# A nanobody against a bacterial HPt domain

Our target was an HPt domain-containing protein from a Gammaproteobacteria bacterium. HPt domains typically relay phosphoryl groups in signalling pathways.

The site was mostly helical, with some adjoining loops, and presented both hydrophobic and charged side chains to a 120-residue nanobody.

Target sequence: MPDESDIQARLQALRTAYAEQLPDKLAEVARQWAGMQAQPWSPEQAAVLHRQLHTLAGSAPTFGFADIGRRARQAERLLKAWSNALHGPGEGEAAELNGHIQALCTGHGDLRA

Starting nanobody: QVQLQESGGGLVQAGGSLRLSCAASGSIPGIFVMGWYRQAPGKQRELVAHSFSNGIIVYADSVKGRFTISRDNAKNTVYLQMNSLKPEDTAVYYCNAYILLPGLELERYWGQGTQVTVSS

Nothing was measured in a lab: the structures and the outcomes alike were computed. Each design added one mutation to the best one so far, the working design, and was compared with it. Numbering is sequential along each chain, with no antibody scheme applied.

## CDR1 and CDR2

We began in the nanobody's CDR2, with isoleucine in place of Phe52, and the modelled interaction got far weaker. The phenyl ring had rested against the target's Pro23 and Phe65, and without it no reliable complex was predicted. A shorter, branched side chain probably could not cover the same surface.

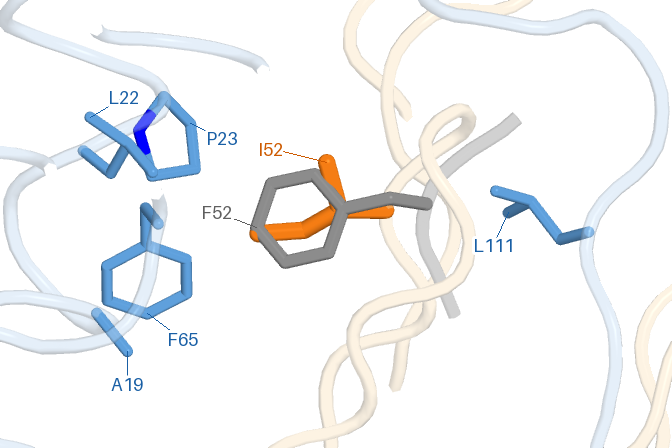
Isoleucine in place of Phe52 near the target's Pro23 and Phe65, with the old side chain gray, the new one orange and target residues blue. Dashes in these pictures mark polar contacts in a single prediction; the text counts only contacts that most of the models share.

In CDR1, asparagine in place of Val33 was predicted to be severely damaging. Valine had given the target's Pro23 a small hydrophobic partner, whereas the polar amide left the nanobody without a convincing placement.

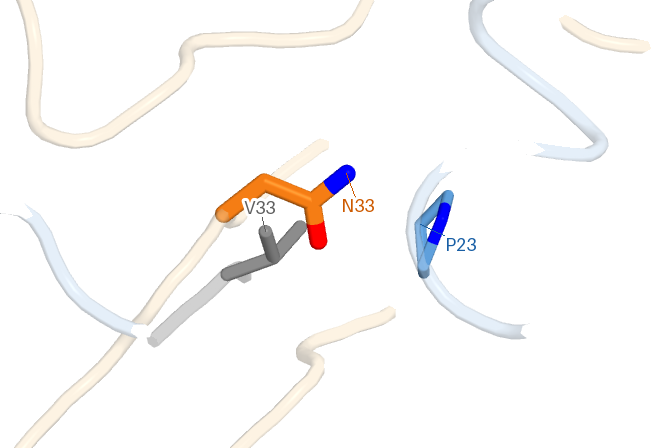
Asparagine in place of Val33, beside the target's Pro23.

Tyrosine in place of Asn54 strengthened the modelled interaction. Asparagine had only grazed the target's Leu111. Tyrosine lay against Asp67, Ile68, Arg71 and Gly107 and hydrogen-bonded to the target backbone at Ala103 and Leu104, a combination that suits a broad ring with a polar tip.

Elsewhere, the nanobody's Phe32 gained the target's Ile68 and lost Thr106, and its Arg108 gave up a salt bridge to Asp24. Tyr54 entered the working design.

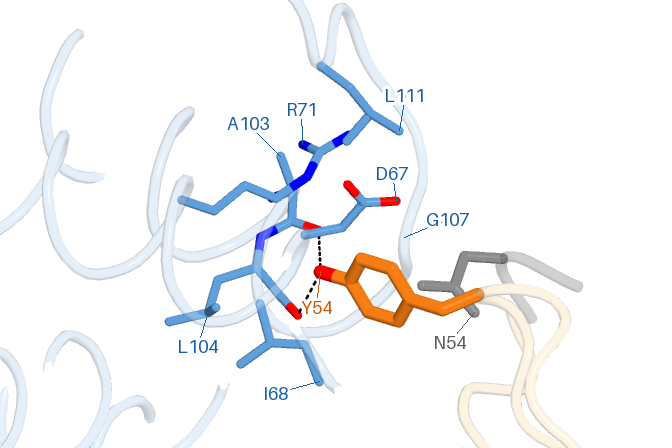
Tyrosine in place of Asn54, among the target's Asp67, Ile68, Arg71, Ala103, Leu104 and Gly107.

## CDR3 and the loops facing Pro23

With tryptophan in place of the nanobody's Leu104, the design was much less likely to bind, by the model. Leucine had sat against the target's Trp33, Asn98, Ile101 and Gln102. No dependable arrangement emerged with tryptophan, perhaps because its rigid double ring needed too much room.

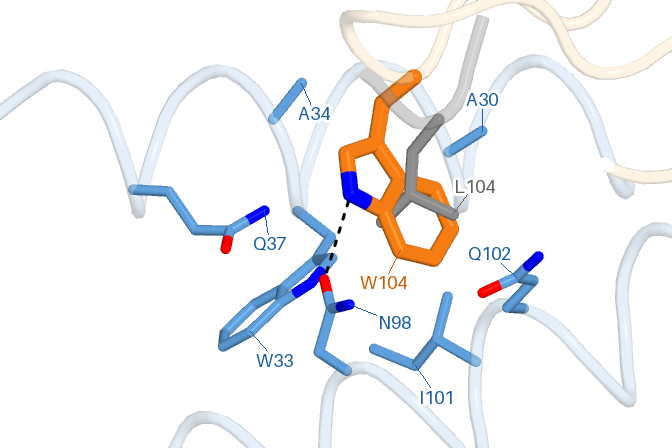
Tryptophan in place of the nanobody's Leu104, near the target's Trp33, Asn98, Ile101 and Gln102.

Serine in place of Val33 made the modelled interaction far weaker, and again the complex could not be placed with confidence. Like asparagine, serine put a polar group where valine had met the target's Pro23, suggesting that this spot needed hydrophobic character.

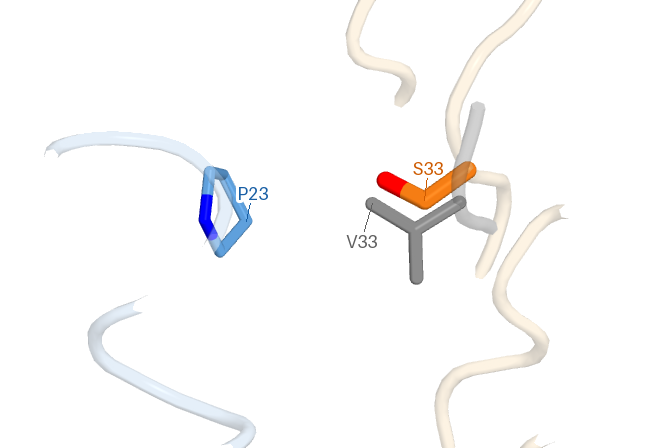
Serine in place of Val33, beside the target's Pro23.

Tyrosine in place of Phe52 was predicted to be highly damaging. Phenylalanine had been touching the target's Ala19, Pro23 and Phe65. Tyrosine kept Phe65 and hydrogen-bonded to the backbone of Ala19, but lost Pro23. Accommodating the hydroxyl may have pulled the ring off the proline.

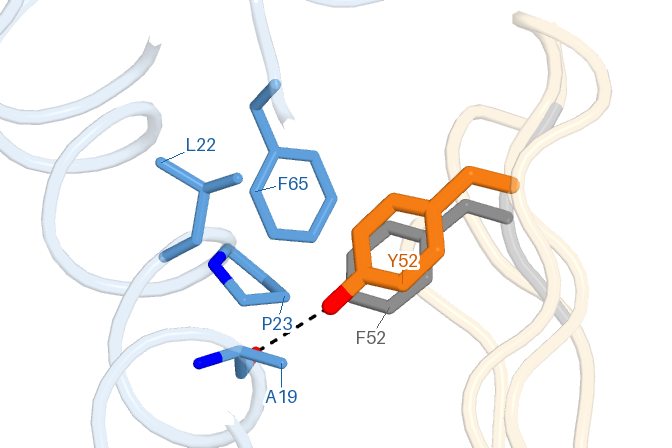
Tyrosine in place of Phe52, with the target's Ala19, Leu22, Pro23 and Phe65.

Lysine in place of Phe52 left the nanobody far less likely to bind, by the model. Of the ring's partners on the target, only Pro23 remained, and the whole nanobody shifted. Its Phe32 and Ser53 found new contacts, but Phe32 lost the target's Ile68, Val33 lost Pro23 and Tyr54 lost Arg71. A flexible, charged chain seemed a poor match for this hydrophobic patch.

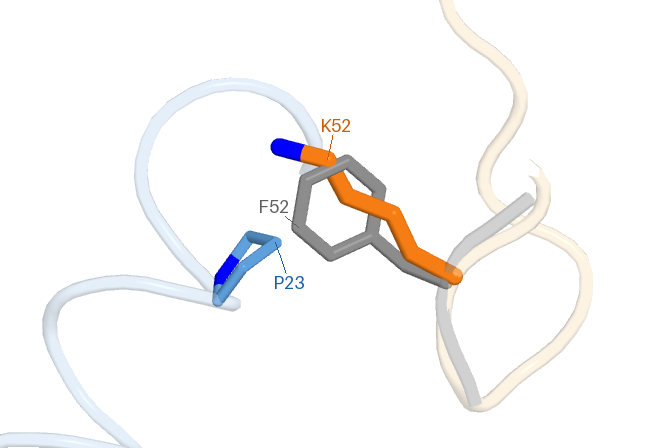
Lysine in place of Phe52 near the target's Pro23, with the old binder laid onto the new pose.

## Contacts around the target's Gln102 and Cys105

Leucine in place of Pro29, in CDR1, was predicted to be advantageous. Proline had made no consistent contact, while leucine reached the target's Gln102. The nanobody's His50 also gained a hydrogen bond to the target's Glu20, although Val33, Phe52 and Val58 lost touch with Pro23, Phe65 and Ala19, respectively.

The gain could have come from the new contacts or from freeing the loop of proline's backbone constraint. Leu29 joined Tyr54 in the working design.

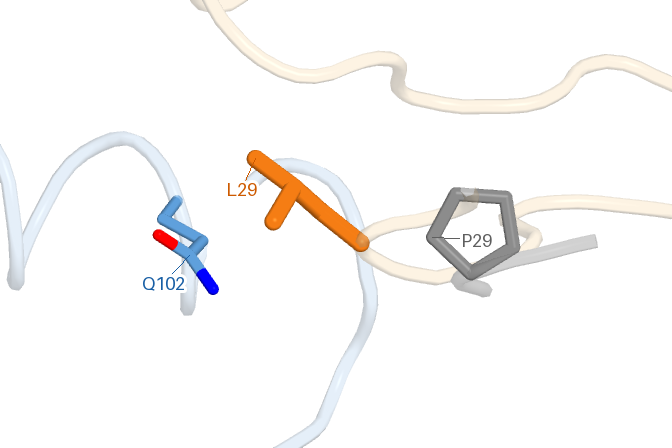
Leucine in place of Pro29, beside the target's Gln102.

Leucine in place of Phe32 left the modelled interaction essentially unchanged. It kept the target's Pro23, Leu26 and Cys105 while letting go of Leu22 and Ile68. Hydrophobic bulk apparently sufficed here without an aromatic ring. With nothing gained, Phe32 stayed.

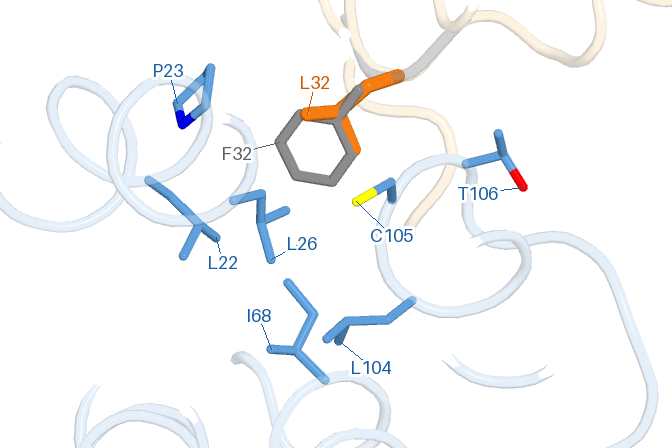
Leucine in place of Phe32, among the target's Leu22, Pro23, Leu26, Ile68 and Cys105.

Isoleucine in place of the nanobody's Leu104 was predicted to be tolerated. This similarly sized side chain retained the target's Asn98 and Gln102 and traded Ile101 for Ala30, while the nanobody's Val33 regained Pro23. It looked like an even exchange, and the working design kept leucine.

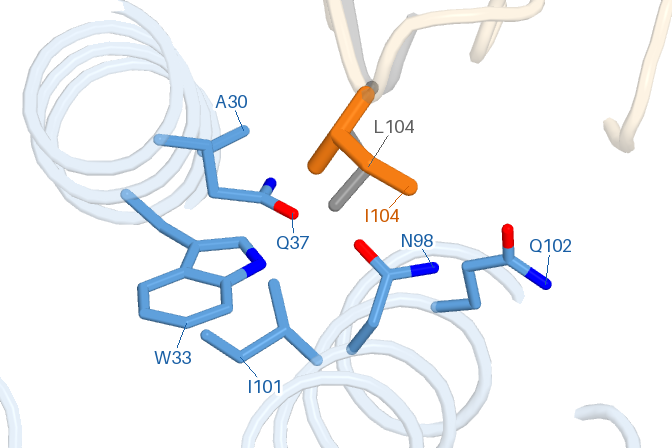
Isoleucine in place of the nanobody's Leu104, near the target's Ala30, Asn98, Ile101 and Gln102.

With alanine in place of Tyr54, the modelled interaction got weaker. The backbone hydrogen bonds and the packing against the target's Asp67, Ile68 and Arg71 disappeared, leaving a faint touch on Gly107. Extra contacts from the nanobody's Phe32 and Phe52 did not compensate, which supported a direct role for the tyrosine side chain.

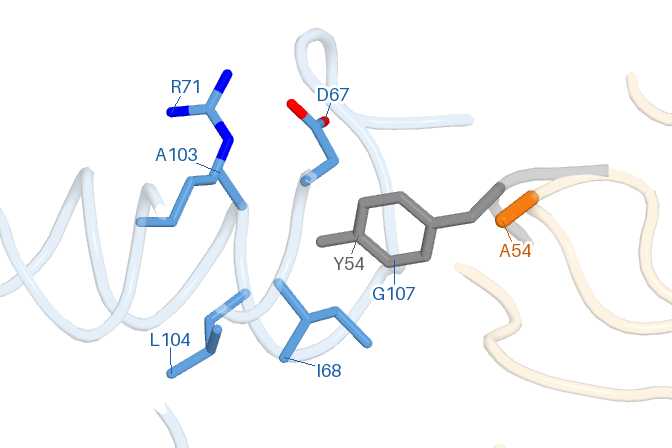
Alanine in place of Tyr54, with the target's Asp67, Ile68, Arg71, Ala103, Leu104 and Gly107.

Isoleucine in place of Leu100, in CDR3, made binding much less likely, by the model. Leucine had fitted against the target's Gln102, Cys105 and Thr106, but its isomer yielded no trustworthy complex. Branching closer to the backbone may have disturbed the fit or the loop, though the contacts could not tell us which.

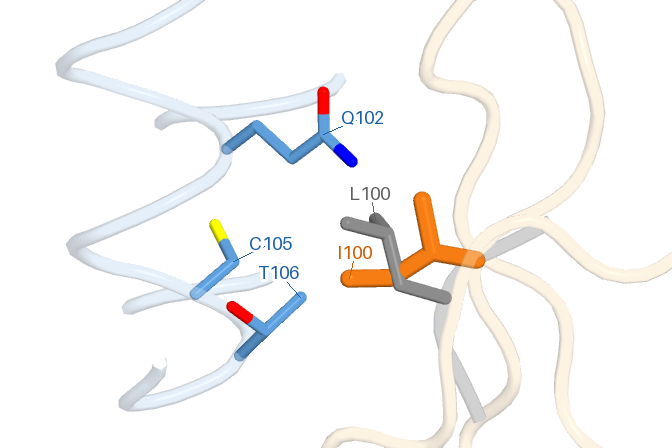
Isoleucine in place of Leu100, near the target's Gln102, Cys105 and Thr106.

## The target helix from Ala19 to Ala27

Leucine in place of Phe52 sharply weakened the modelled interaction. At this stage the ring touched the target's Ala19, Glu20 and Pro23, and leucine held only Pro23. The nanobody's Val33 recovered Pro23, but its Phe32 lost Ile68. Taken with isoleucine, tyrosine and lysine, this suggested a need for a flat, wholly nonpolar ring.

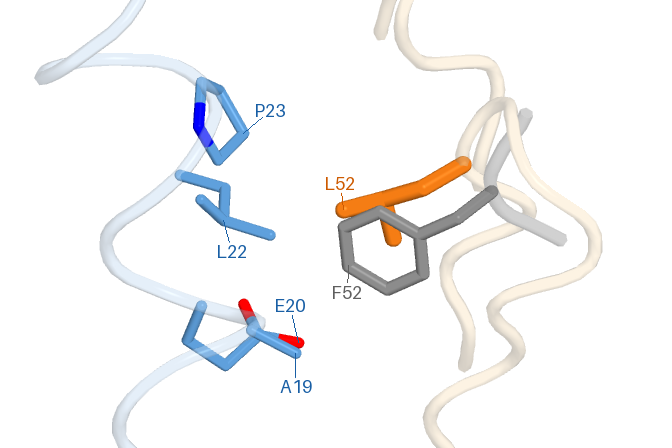
Leucine in place of Phe52, with the target's Ala19, Glu20, Leu22 and Pro23.

Histidine in place of the nanobody's Leu106 was predicted to be very damaging. Leucine had covered the target's Leu26 and Ala27, and with histidine the prediction settled on no clear binding position. Those nonpolar side chains offered no hydrogen-bonding partner, which plausibly counted against the polar ring.

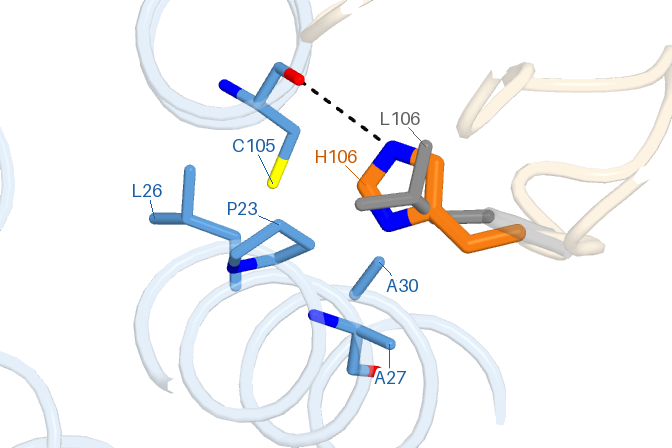
Histidine in place of the nanobody's Leu106, near the target's Pro23, Leu26, Ala27, Ala30 and Cys105.

## The target's loops and neighbouring helices

Asparagine in place of Ile56, in CDR2, made the design more likely to bind, by the model. Isoleucine had simply leaned on the target's Phe65. Asparagine kept that contact and added a hydrogen bond to the backbone of Gly64, so an amide seemed well suited to this loop.

The nanobody's Val33, Leu47 and Phe52 also regained the target's Pro23, Glu20 and Phe65, respectively. Asn56 was carried into the working design.

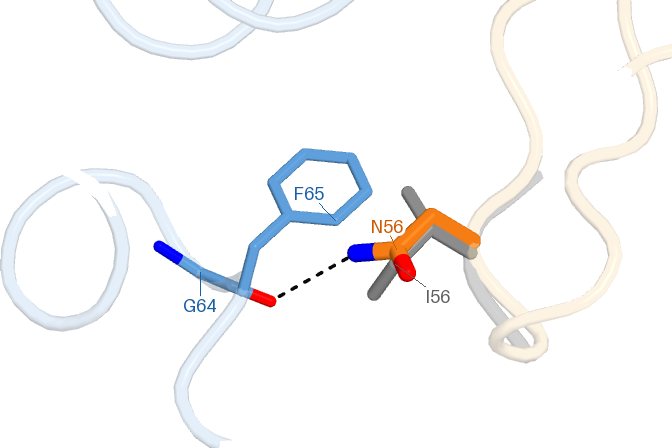
Asparagine in place of Ile56, beside the target's Gly64 and Phe65.

Isoleucine in place of Tyr54 was predicted to be damaging. It still touched the target's Asp67, Ile68 and Gly107, and added Phe65, but the backbone hydrogen bonds to Ala103 and Leu104 were gone. The nanobody's His50 also parted from Glu20. As with alanine, the result suggested that tyrosine's reach and hydroxyl mattered.

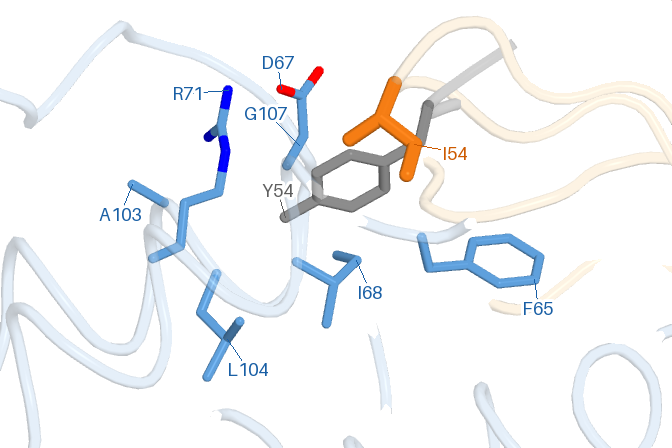
Isoleucine in place of Tyr54, with the target's Phe65, Asp67, Ile68, Ala103, Leu104 and Gly107.

With asparagine in place of the nanobody's Leu104, the modelled interaction held about steady. Packing against the target's Asn98, Ile101 and Gln102 gave way to hydrogen bonds with Gln37, Asn98 and Gln102, while the nanobody's His50 lost its packing against Glu20. This amide-rich patch appeared to accept either chemistry at modest size, and leucine was retained.

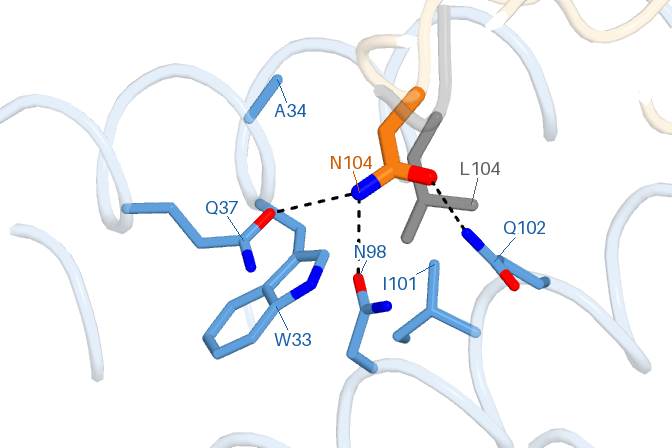
Asparagine in place of the nanobody's Leu104, near the target's Gln37, Asn98, Ile101 and Gln102.

Aspartate in place of Ser53 made the modelled interaction far weaker. Serine had hydrogen-bonded to the backbone of the target's Thr106, and no credible complex formed with aspartate. A carboxylate cannot normally donate a hydrogen bond, and its charge may have been costly so close to the backbone.

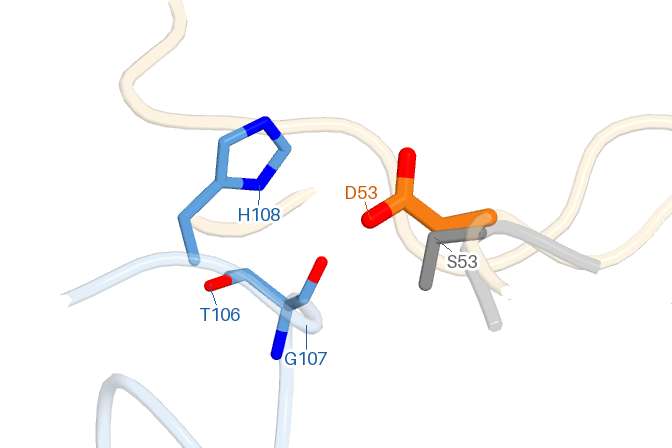
Aspartate in place of Ser53, near the target's Thr106, Gly107 and His108.

## The whole interface

The best design overall carried leucine in place of Pro29, tyrosine in place of Asn54 and asparagine in place of Ile56. It had a confidently predicted interface and was far more likely to bind than the starting nanobody, by the model.

Final nanobody: QVQLQESGGGLVQAGGSLRLSCAASGSILGIFVMGWYRQAPGKQRELVAHSFSYGNIVYADSVKGRFTISRDNAKNTVYLQMNSLKPEDTAVYYCNAYILLPGLELERYWGQGTQVTVSS

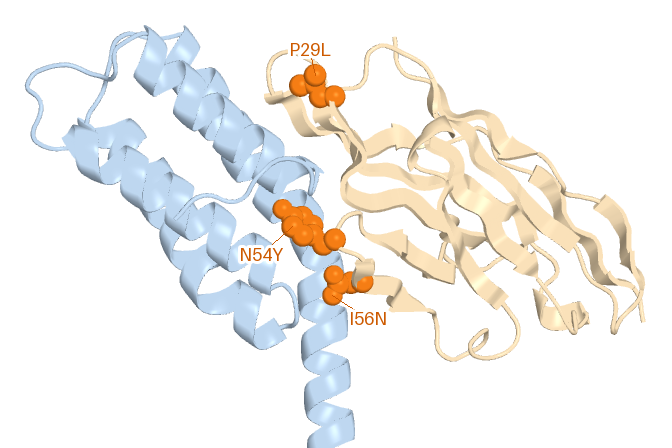
The final complex, with the target pale blue, the binder pale orange and the side chains that differ from the start as orange spheres.

So what did this target want? The predictions favored a hydrophobic core around its Pro23, Leu26 and Cys105. On the nanobody, that meant phenylalanine at 52, valine at 33, leucine at 100 and 106, and either phenylalanine or leucine at 32.

Around that core, they favored neutral hydrogen-bonding side chains facing the target's backbone: Ser53, Tyr54 and Asn56. The nanobody's His50 and Tyr98 also bonded to the target's Glu20 and Asp24, though neither was varied. Leucine was preferred to proline at 29, even though its contact with Gln102 did not persist in the final complex. Position 104 accepted leucine, isoleucine or asparagine.

The predictions argued against polar side chains at the nanobody's positions 33 and 106, aspartate at 53, alanine or isoleucine at 54, and tryptophan's bulk at 104. They also disfavored seemingly conservative swaps at Phe52 and Leu100, where exact shape appeared to matter as much as hydrophobicity.